# Mutating a minibinder against ribosomal protein bS16

The target is small ribosomal subunit protein bS16.

Target sequence: MAVRIRLTRLGRKKMPFYRLVVADSEAKRDGKFLDIVGTYDPMQDPAVITINDEKLQDWVGRGALPTTTVKSLLKKAAANK

Starting binder sequence: GEEEESPISLSSLAYRFRRRFGVNIVPEIDDDRDTVYIVKYDENGDDVLARIPVKPPPDSLDSPAFIRRVAAALTRLMGGSPEAAAFLESLLNQ

Modelled complex:
């Protein structure tokens, strides 16, 4: 069973807000997820990215694979420290 | 560094564009398709007037090539406005 770290959209129309979630790769993007590892608010300048580093490292260590977009957000969050 | 990432991020570009022109244009991420949609809503936010897909390269929402494609999409959504294009160019070259 492949596990991904992906985005789920919250927020209303024209006001996107995202969670970074751990989910089964076959789960629908608005379906159940296993854990939440962060958030992304793209409507700010600069954008607000929050990451729970302990959860992230634990899931990645157990084989969770970030999507392309999540990889980019994680790289940006690390650079901002 | 800096040539591997744009001097302005996707979110900052969109934010400053909205503030400058008073428009309801937002980037919306579709993680399942690895695509960012540049979406224009009507004044009240009730309907989507236009949607332009832009695919980021792997591992970067802030690559210069991607951000320039987003800027092109923003200009298209403004009807090819020279003022919009000039403003965006100033942000891309800061």

Every structure and effect described here comes from a computed prediction of the complex, and none is measured.

1. Is the Val26→Gln/Asp30→Glu/Asp32→Tyr mutant predicted to bind worse than the starting design? Yes, worse, so the starting design remains the incumbent. In the binder's first strand, Val26 rests against target Lys14 and Met43; glutamine hydrogen-bonds to the Lys14 backbone and touches target Pro16, but leaves Met43. Loop residue 32 trades a salt bridge with target Arg6 for packing against Arg29, while residue 30 has no steady contact in either form. The lost charge pair and nonpolar contact may both matter.

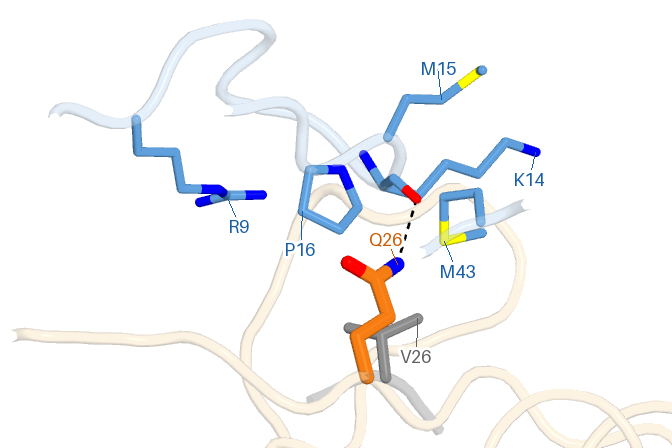
Val26→Gln is shown near target Lys14, Pro16 and Met43, with the old side chain gray, the new one orange and target residues blue. In every panel, a dashed line is a polar contact in that particular model; only those that persist from model to model count as bonds in the text.

2. Can you tell whether Ser6→Ala damages the interface? Binding is predicted to hold, and the incumbent stays. Neither side chain at this binder loop position keeps in contact with the target, so removing the hydroxyl probably costs little.

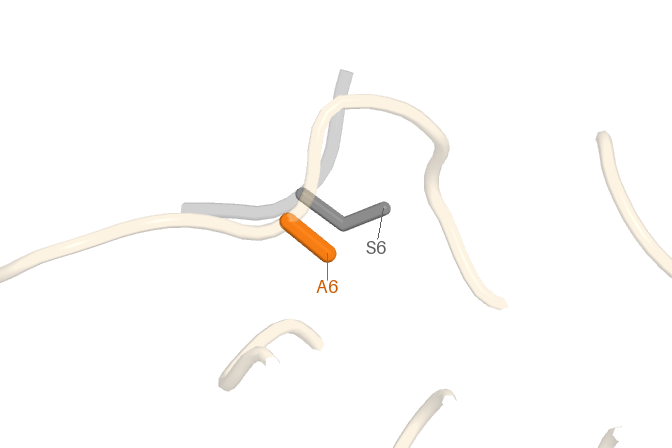
Ser6→Ala is shown, with no target residue near enough to draw.

3. Is Ser11→Met/Pro27→Phe likely to make the binder stickier? No, it is predicted to be less sticky, and is dropped. In the incumbent, Ser11 of the first helix lies against target Pro42 and Ala47, and Pro27 of the first strand grazes target Pro16 and Tyr18. The mutant cannot be placed reliably on the target. Crowding by either larger side chain is a plausible cause, but only an inference.

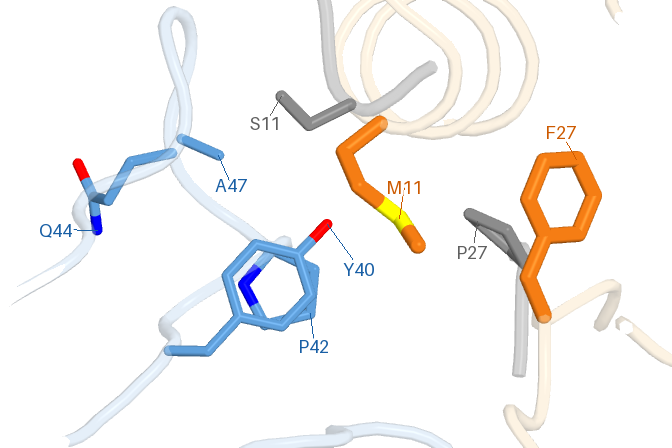
Ser11→Met/Pro27→Phe is shown with target Tyr40, Pro42, Gln44 and Ala47.

4. Should Ile29→Gln be classed as affinity-enhancing, affinity-reducing or neutral? Neutral, by prediction, and the incumbent keeps isoleucine. This strand residue nestles among target Leu7, Tyr18, Tyr40 and Thr69, with a backbone hydrogen bond to Tyr18. Glutamine retains all but the Tyr40 contact. Its methylene groups may replace enough of the nonpolar packing, and the backbone bond needs no particular side chain.

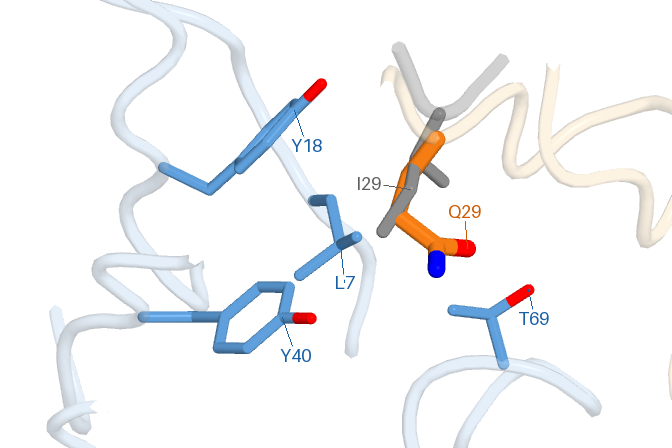
Ile29→Gln is shown among target Leu7, Tyr18, Tyr40 and Thr69.

5. Is Ser11→Glu likely to harm binding? No, it is predicted to help, and the mutant becomes the incumbent. Glutamate keeps serine's contacts with target Pro42 and Ala47 and reaches farther, packing against and hydrogen-bonding to target Tyr40 and forming a salt bridge with Lys76. A carboxylate suits both a hydroxyl donor and a positive charge, which probably explains the gain.

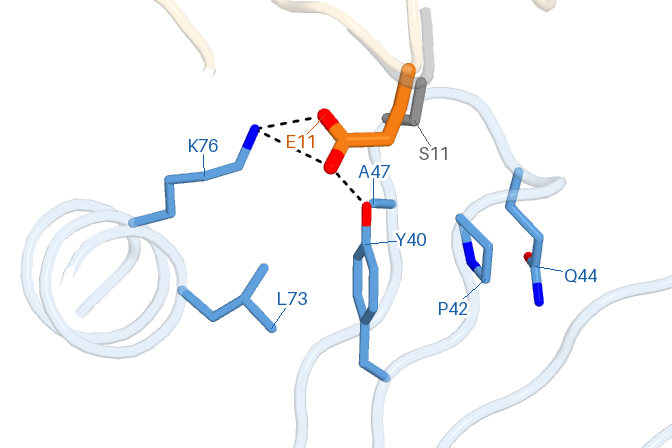
Ser11→Glu is shown with target Tyr40, Pro42, Ala47 and Lys76.

6. What happens to binding when the binder carries Ala14→Leu/Asp59→Asn/Ser60→Ala? Predicted binding improves, and all three mutations are carried forward. Binder loop residues 59 and 60 previously only skimmed the target; now both make backbone hydrogen bonds to target Ser72, and Asn59 leans on target Lys71. The loop may sit better against this target helix. Binder helix residue 14 has no steady contact before or after, though an indirect contribution cannot be excluded.

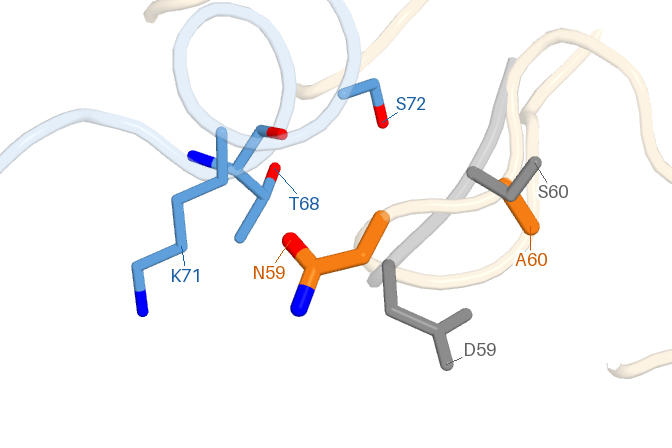
Asp59→Asn/Ser60→Ala is shown beside target Thr68, Lys71 and Ser72.

7. Is the Glu5→Gln/Glu28→Met/Asp46→Trp mutant expected to bind worse than the incumbent? Yes, far worse, and it is discarded. In the incumbent, loop residue Glu5 pairs with target Lys75, strand residue Glu28 pairs with target Arg9, and Asp46 in the third strand makes a backbone hydrogen bond to target Lys13. The mutant's placement is uncertain, but stripping three acids from beside basic residues plausibly weakens the attraction.

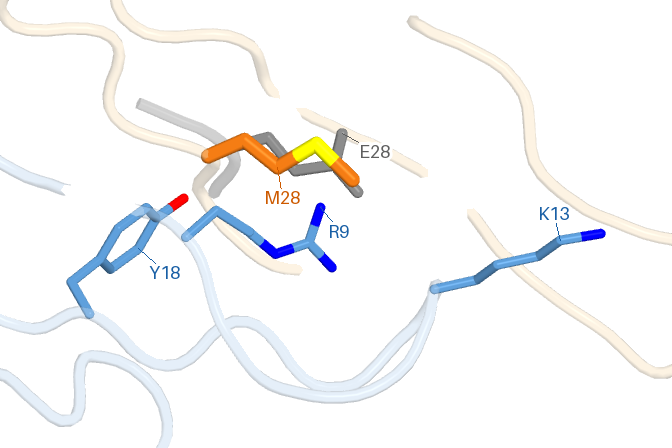
Glu28→Met is laid onto the incumbent's pose near target Arg9, Lys13 and Tyr18.

8. Can you tell whether Glu11→Asp/Val26→Ala/Asn59→Phe damages the interface? Binding is expected to hold, and the incumbent stands. The binder's shorter Asp11 still reaches target Tyr40 and Lys76, though not Pro42. Ala26 keeps target Pro16 and Met43 but loses Lys14, and Phe59 exchanges target Lys71 and Ser72 for Thr68. A new backbone hydrogen bond from binder Pro27 to target Tyr18 may help offset the losses.

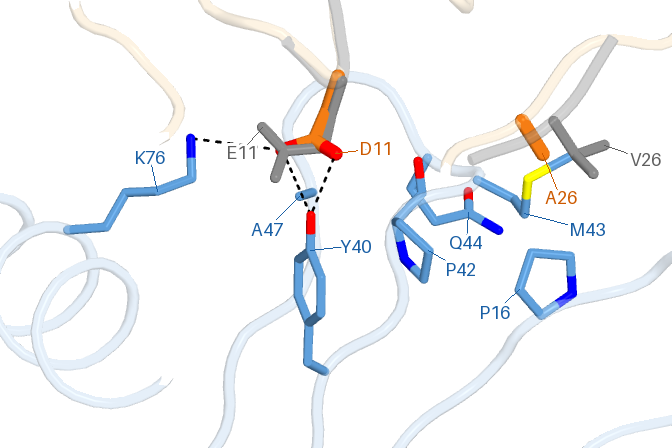
Glu11→Asp/Val26→Ala is shown with target Pro16, Tyr40, Met43 and Lys76.

9. Is Pro57→Thr likely to make the binder stickier? No, it is predicted to be far less sticky, so proline stays. This binder loop residue has no steady target contact in the incumbent, and the mutant has no dependable placement, so contacts do not explain the result. Proline restricts the backbone and may hold the loop in a shape that fits the target.

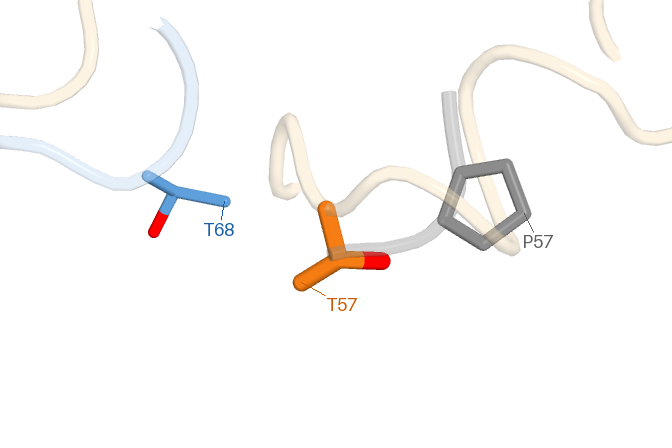
Pro57→Thr is shown near target Thr68.

10. Is Tyr15→Gln/Arg33→Ala/Asp34→Glu affinity-enhancing, affinity-reducing or neutral? It is computed to be affinity-reducing, and is not kept. Tyr15 in the binder helix covers target Gln44 and Asp45, whereas glutamine touches only Asp45, and binder Arg16 loses its salt bridge to that residue. In the second strand, Glu34 gives up aspartate's hydrogen bond to target Thr68. Either site could account for the decline; binder residue 33 has no steady contact in either form.

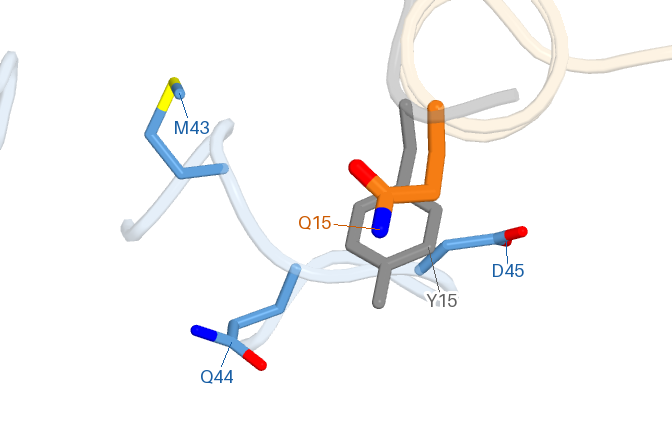
Tyr15→Gln is shown with target Met43, Gln44 and Asp45.

11. Is Arg18→Ile/Asp30→Glu/Asn59→Gln likely to harm binding? Yes, it is predicted to be harmful, and the incumbent remains. Binder helix residue Arg18 lies along target Met43 and hydrogen-bonds to its backbone; isoleucine, with no side-chain donor, loses contact. Gln59 lets go of target Lys71 and Ser72, and binder Arg16 and Ala60 lose their bonds to target Asp45 and Ser72. The gains, including a salt bridge from Glu30 to target Arg29, apparently cannot compensate.

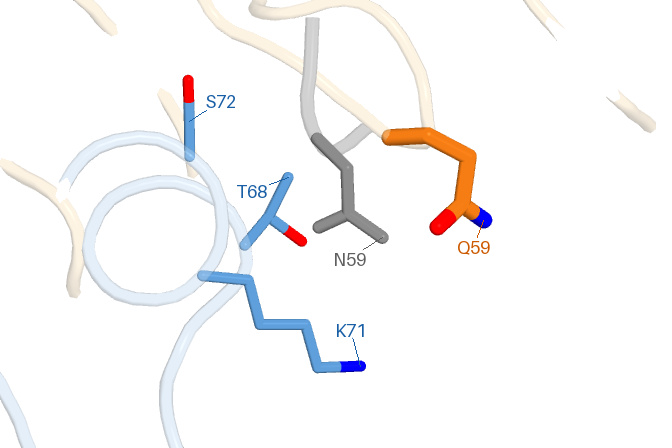
Asn59→Gln is shown beside target Thr68, Lys71 and Ser72.

12. What happens to binding with Glu11→Ser/Gly45→Asp? Modelled binding improves, making this the new incumbent. Ser11 gives up target Tyr40 and Lys76 but hydrogen-bonds to the backbone of target Gln44 and Ala47. In the binder's third strand, Asp45 makes a backbone hydrogen bond to target Lys14, which glycine only brushed. Since glutamate beat serine in mutant 5, the gain may come from binder Asp45, or from serine making bonds it lacked in the starting design.

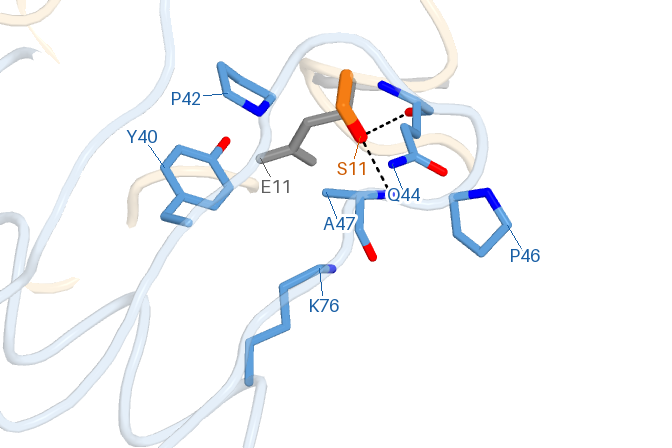
Glu11→Ser is shown with target Tyr40, Gln44, Ala47 and Lys76.

13. Is the Tyr15→His/Pro27→Val/Ile29→Val mutant predicted to bind worse than the incumbent? Yes, far worse, and it is set aside. His15 loses target Gln44, Val27 only skims the target Pro42 that proline rested on, and the shorter Val29 exchanges target Tyr40 for Thr69. Binder Ser11 also loses its hold on Pro42 and Gln44. Fit along this stretch of the target seems to loosen, although no single mutation can be blamed.

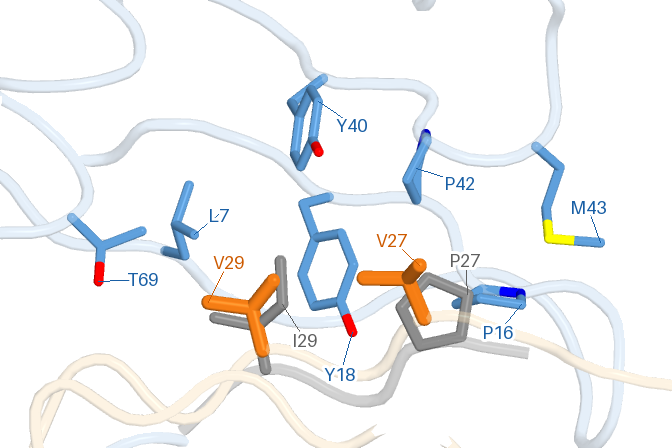
Pro27→Val/Ile29→Val is shown with target Leu7, Tyr18, Tyr40 and Pro42.

14. Can you tell whether Asn24→Asp damages the interface? Predicted binding holds, and the incumbent is unchanged. Asparagine in the binder's first strand hardly reaches target Lys14, while aspartate forms a salt bridge with it. The pair may gain little overall because both charges also interact well with water.

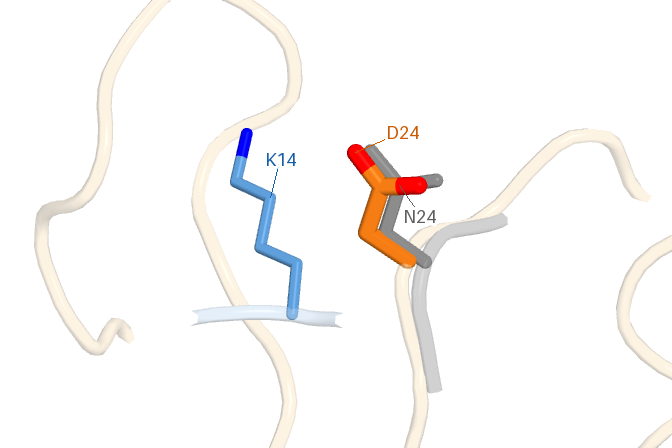
Asn24→Asp is shown beside target Lys14.

15. Is Asn24→Asp/Asp45→Gly/Lys55→Pro likely to make the binder stickier? Yes, it is predicted to be stickier, and all three mutations are adopted. Asp24 again pairs with target Lys14, while binder Gly45 loses the backbone bond to it. Pro55 only grazes target Thr68, where lysine had no steady contact, but binder Pro57 now settles against Thr68. Binder Glu5 and Glu28 also gain bonds to target Lys75 and Tyr18. Because Asn24→Asp alone was neutral, the other mutations or the combination seem necessary, perhaps through proline stiffening the loop.

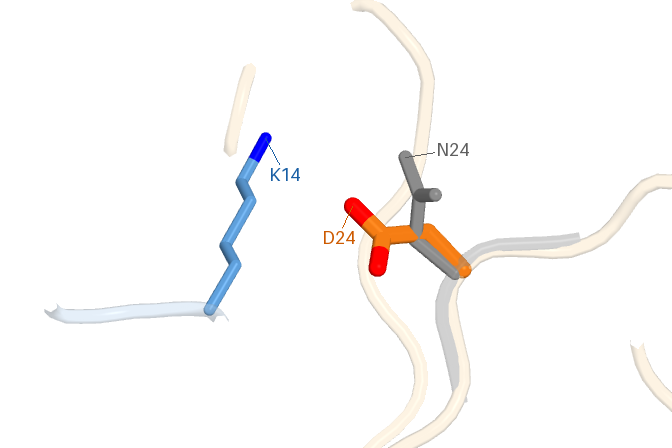
Asn24→Asp is shown in this mutant with target Lys14.

16. Is Asp24→Asn/Asn59→Asp/Ala60→Ser affinity-enhancing, affinity-reducing or neutral? It is predicted to be strongly affinity-reducing, and is rejected. These returns to the starting residues remove, respectively, the salt bridge to target Lys14, a hydrogen bond to Lys75 and packing against Thr68. Binder Glu5 also loses its bridges to target Lys75 and Lys76. Together with mutants 6 and 14, this suggests that the binder's loop pair matters, without isolating it.

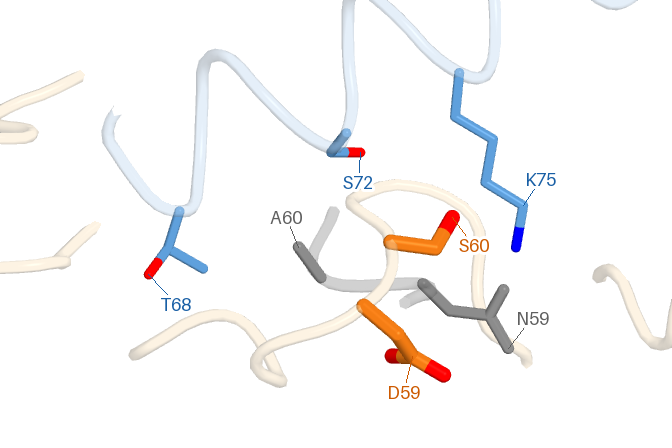
Asn59→Asp/Ala60→Ser is shown with target Thr68, Ser72 and Lys75.

17. Is Val26→Leu/Ile29→Leu/Pro58→Glu likely to harm binding? Yes, the predicted harm is large, and the incumbent stays. Its Val26 fits against target Pro16 and Met43, its Ile29 against Leu7, Tyr18 and Tyr40, and its Pro58 lightly touches Ser72 and Lys75. The mutant gives no trustworthy arrangement to compare. Leucine favors strands less than the beta-branched residues it replaces, and losing proline may slacken the loop; either could contribute.

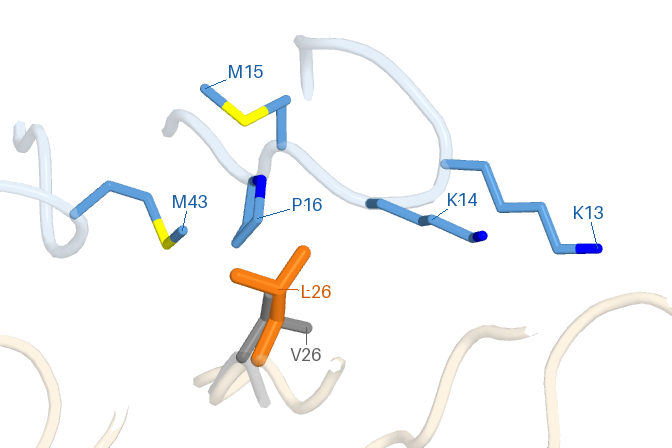
Val26→Leu is laid onto the incumbent's pose near target Lys14, Pro16 and Met43.

18. What happens to binding with Ser12→Thr? It is expected to stay level, so serine is retained. Both residues hydrogen-bond from the binder helix to target Asp45, and threonine adds some packing against it. The shared hydroxyl probably does the useful work.

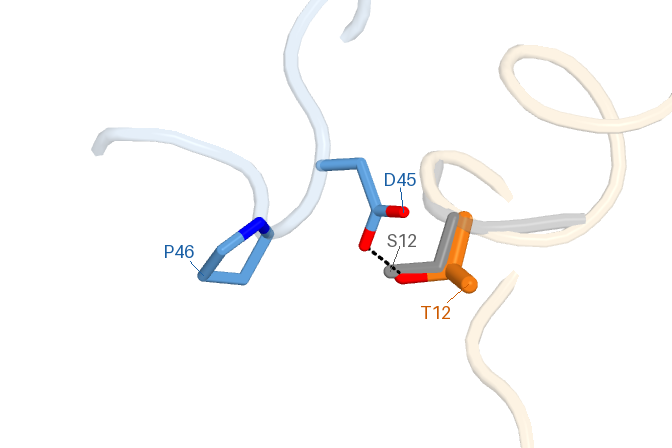
Ser12→Thr is shown with target Asp45 and Pro46.

19. Is the Ser12→Ala/Tyr15→Lys/Asp31→Asn mutant predicted to bind worse than the incumbent? Yes, far worse, and it is not adopted. The incumbent's Ser12 hydrogen-bonds to target Asp45, and its Tyr15 covers target Gln44 and Asp45. Its loop residue Asp31 hydrogen-bonds to target Thr67 and the Leu7 backbone and pairs with Arg29. The mutant cannot be positioned with confidence, and the missing hydroxyl, ring or negative charge could each be responsible.

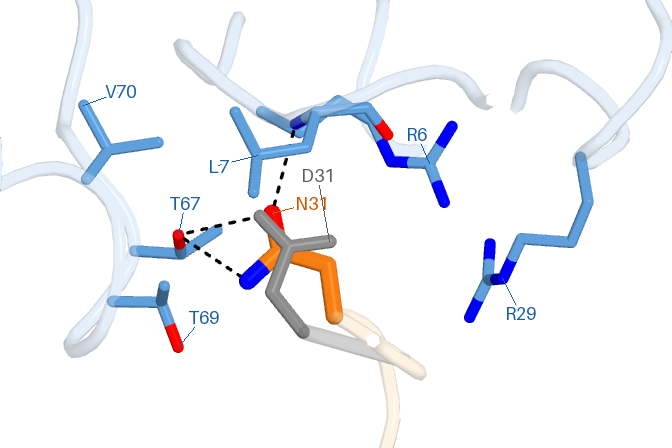
Asp31→Asn is shown among target Arg6, Leu7, Arg29, Thr67 and Thr69.

The best design overall is mutant 15, which differs from the start by Ala14→Leu/Asn24→Asp/Lys55→Pro/Asp59→Asn/Ser60→Ala. It is predicted to bind far better than the starting design, with a confidently modelled interface.

Final binder sequence: GEEEESPISLSSLLYRFRRRFGVDIVPEIDDDRDTVYIVKYDENGDDVLARIPVPPPPNALDSPAFIRRVAAALTRLMGGSPEAAAFLESLLNQ

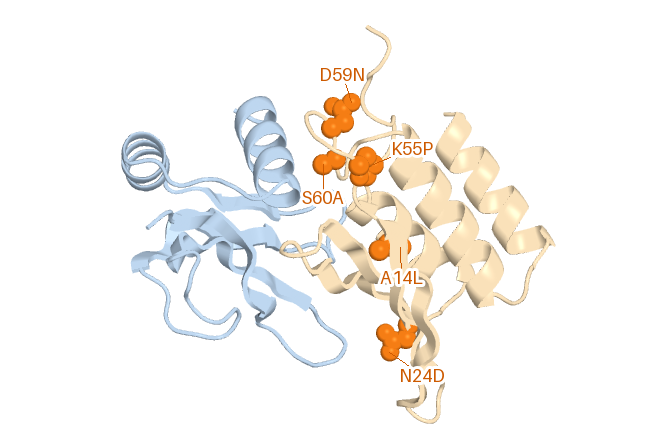
The final complex is shown with the target pale blue, the binder pale orange and side chains that differ from the start as orange spheres.

Against this target, the predictions favor a binder strand with a nonpolar center and acids around it. Binder Val26, Pro27 and Ile29 cover target Leu7, Pro16, Tyr18, Tyr40, Pro42 and Met43, although glutamine is tolerated at 29. Binder Asp24, Glu28 and Asp30 to Asp32 meet target Lys14, Arg9, Arg29 and Arg6, while binder Glu5 and Asp62 face the lysines of the target helix.

On the binder's first helix, they favor a hydrogen-bonding residue at 11 (serine or an acid, depending on context), a hydroxyl at 12, tyrosine at 15 and arginines at 16 and 18. In the loop facing the target helix, they favor Pro57 and, on evidence from combined mutations, Pro55, Asn59 and Ala60.

The clearest single mutation to avoid is Pro57→Thr. The predictions also disfavor combinations that remove acids facing basic residues, replace binder Tyr15, Arg18 or Pro27, or enlarge Val26. An added salt bridge does not by itself ensure better predicted binding, and a residue with little target contact can still matter greatly.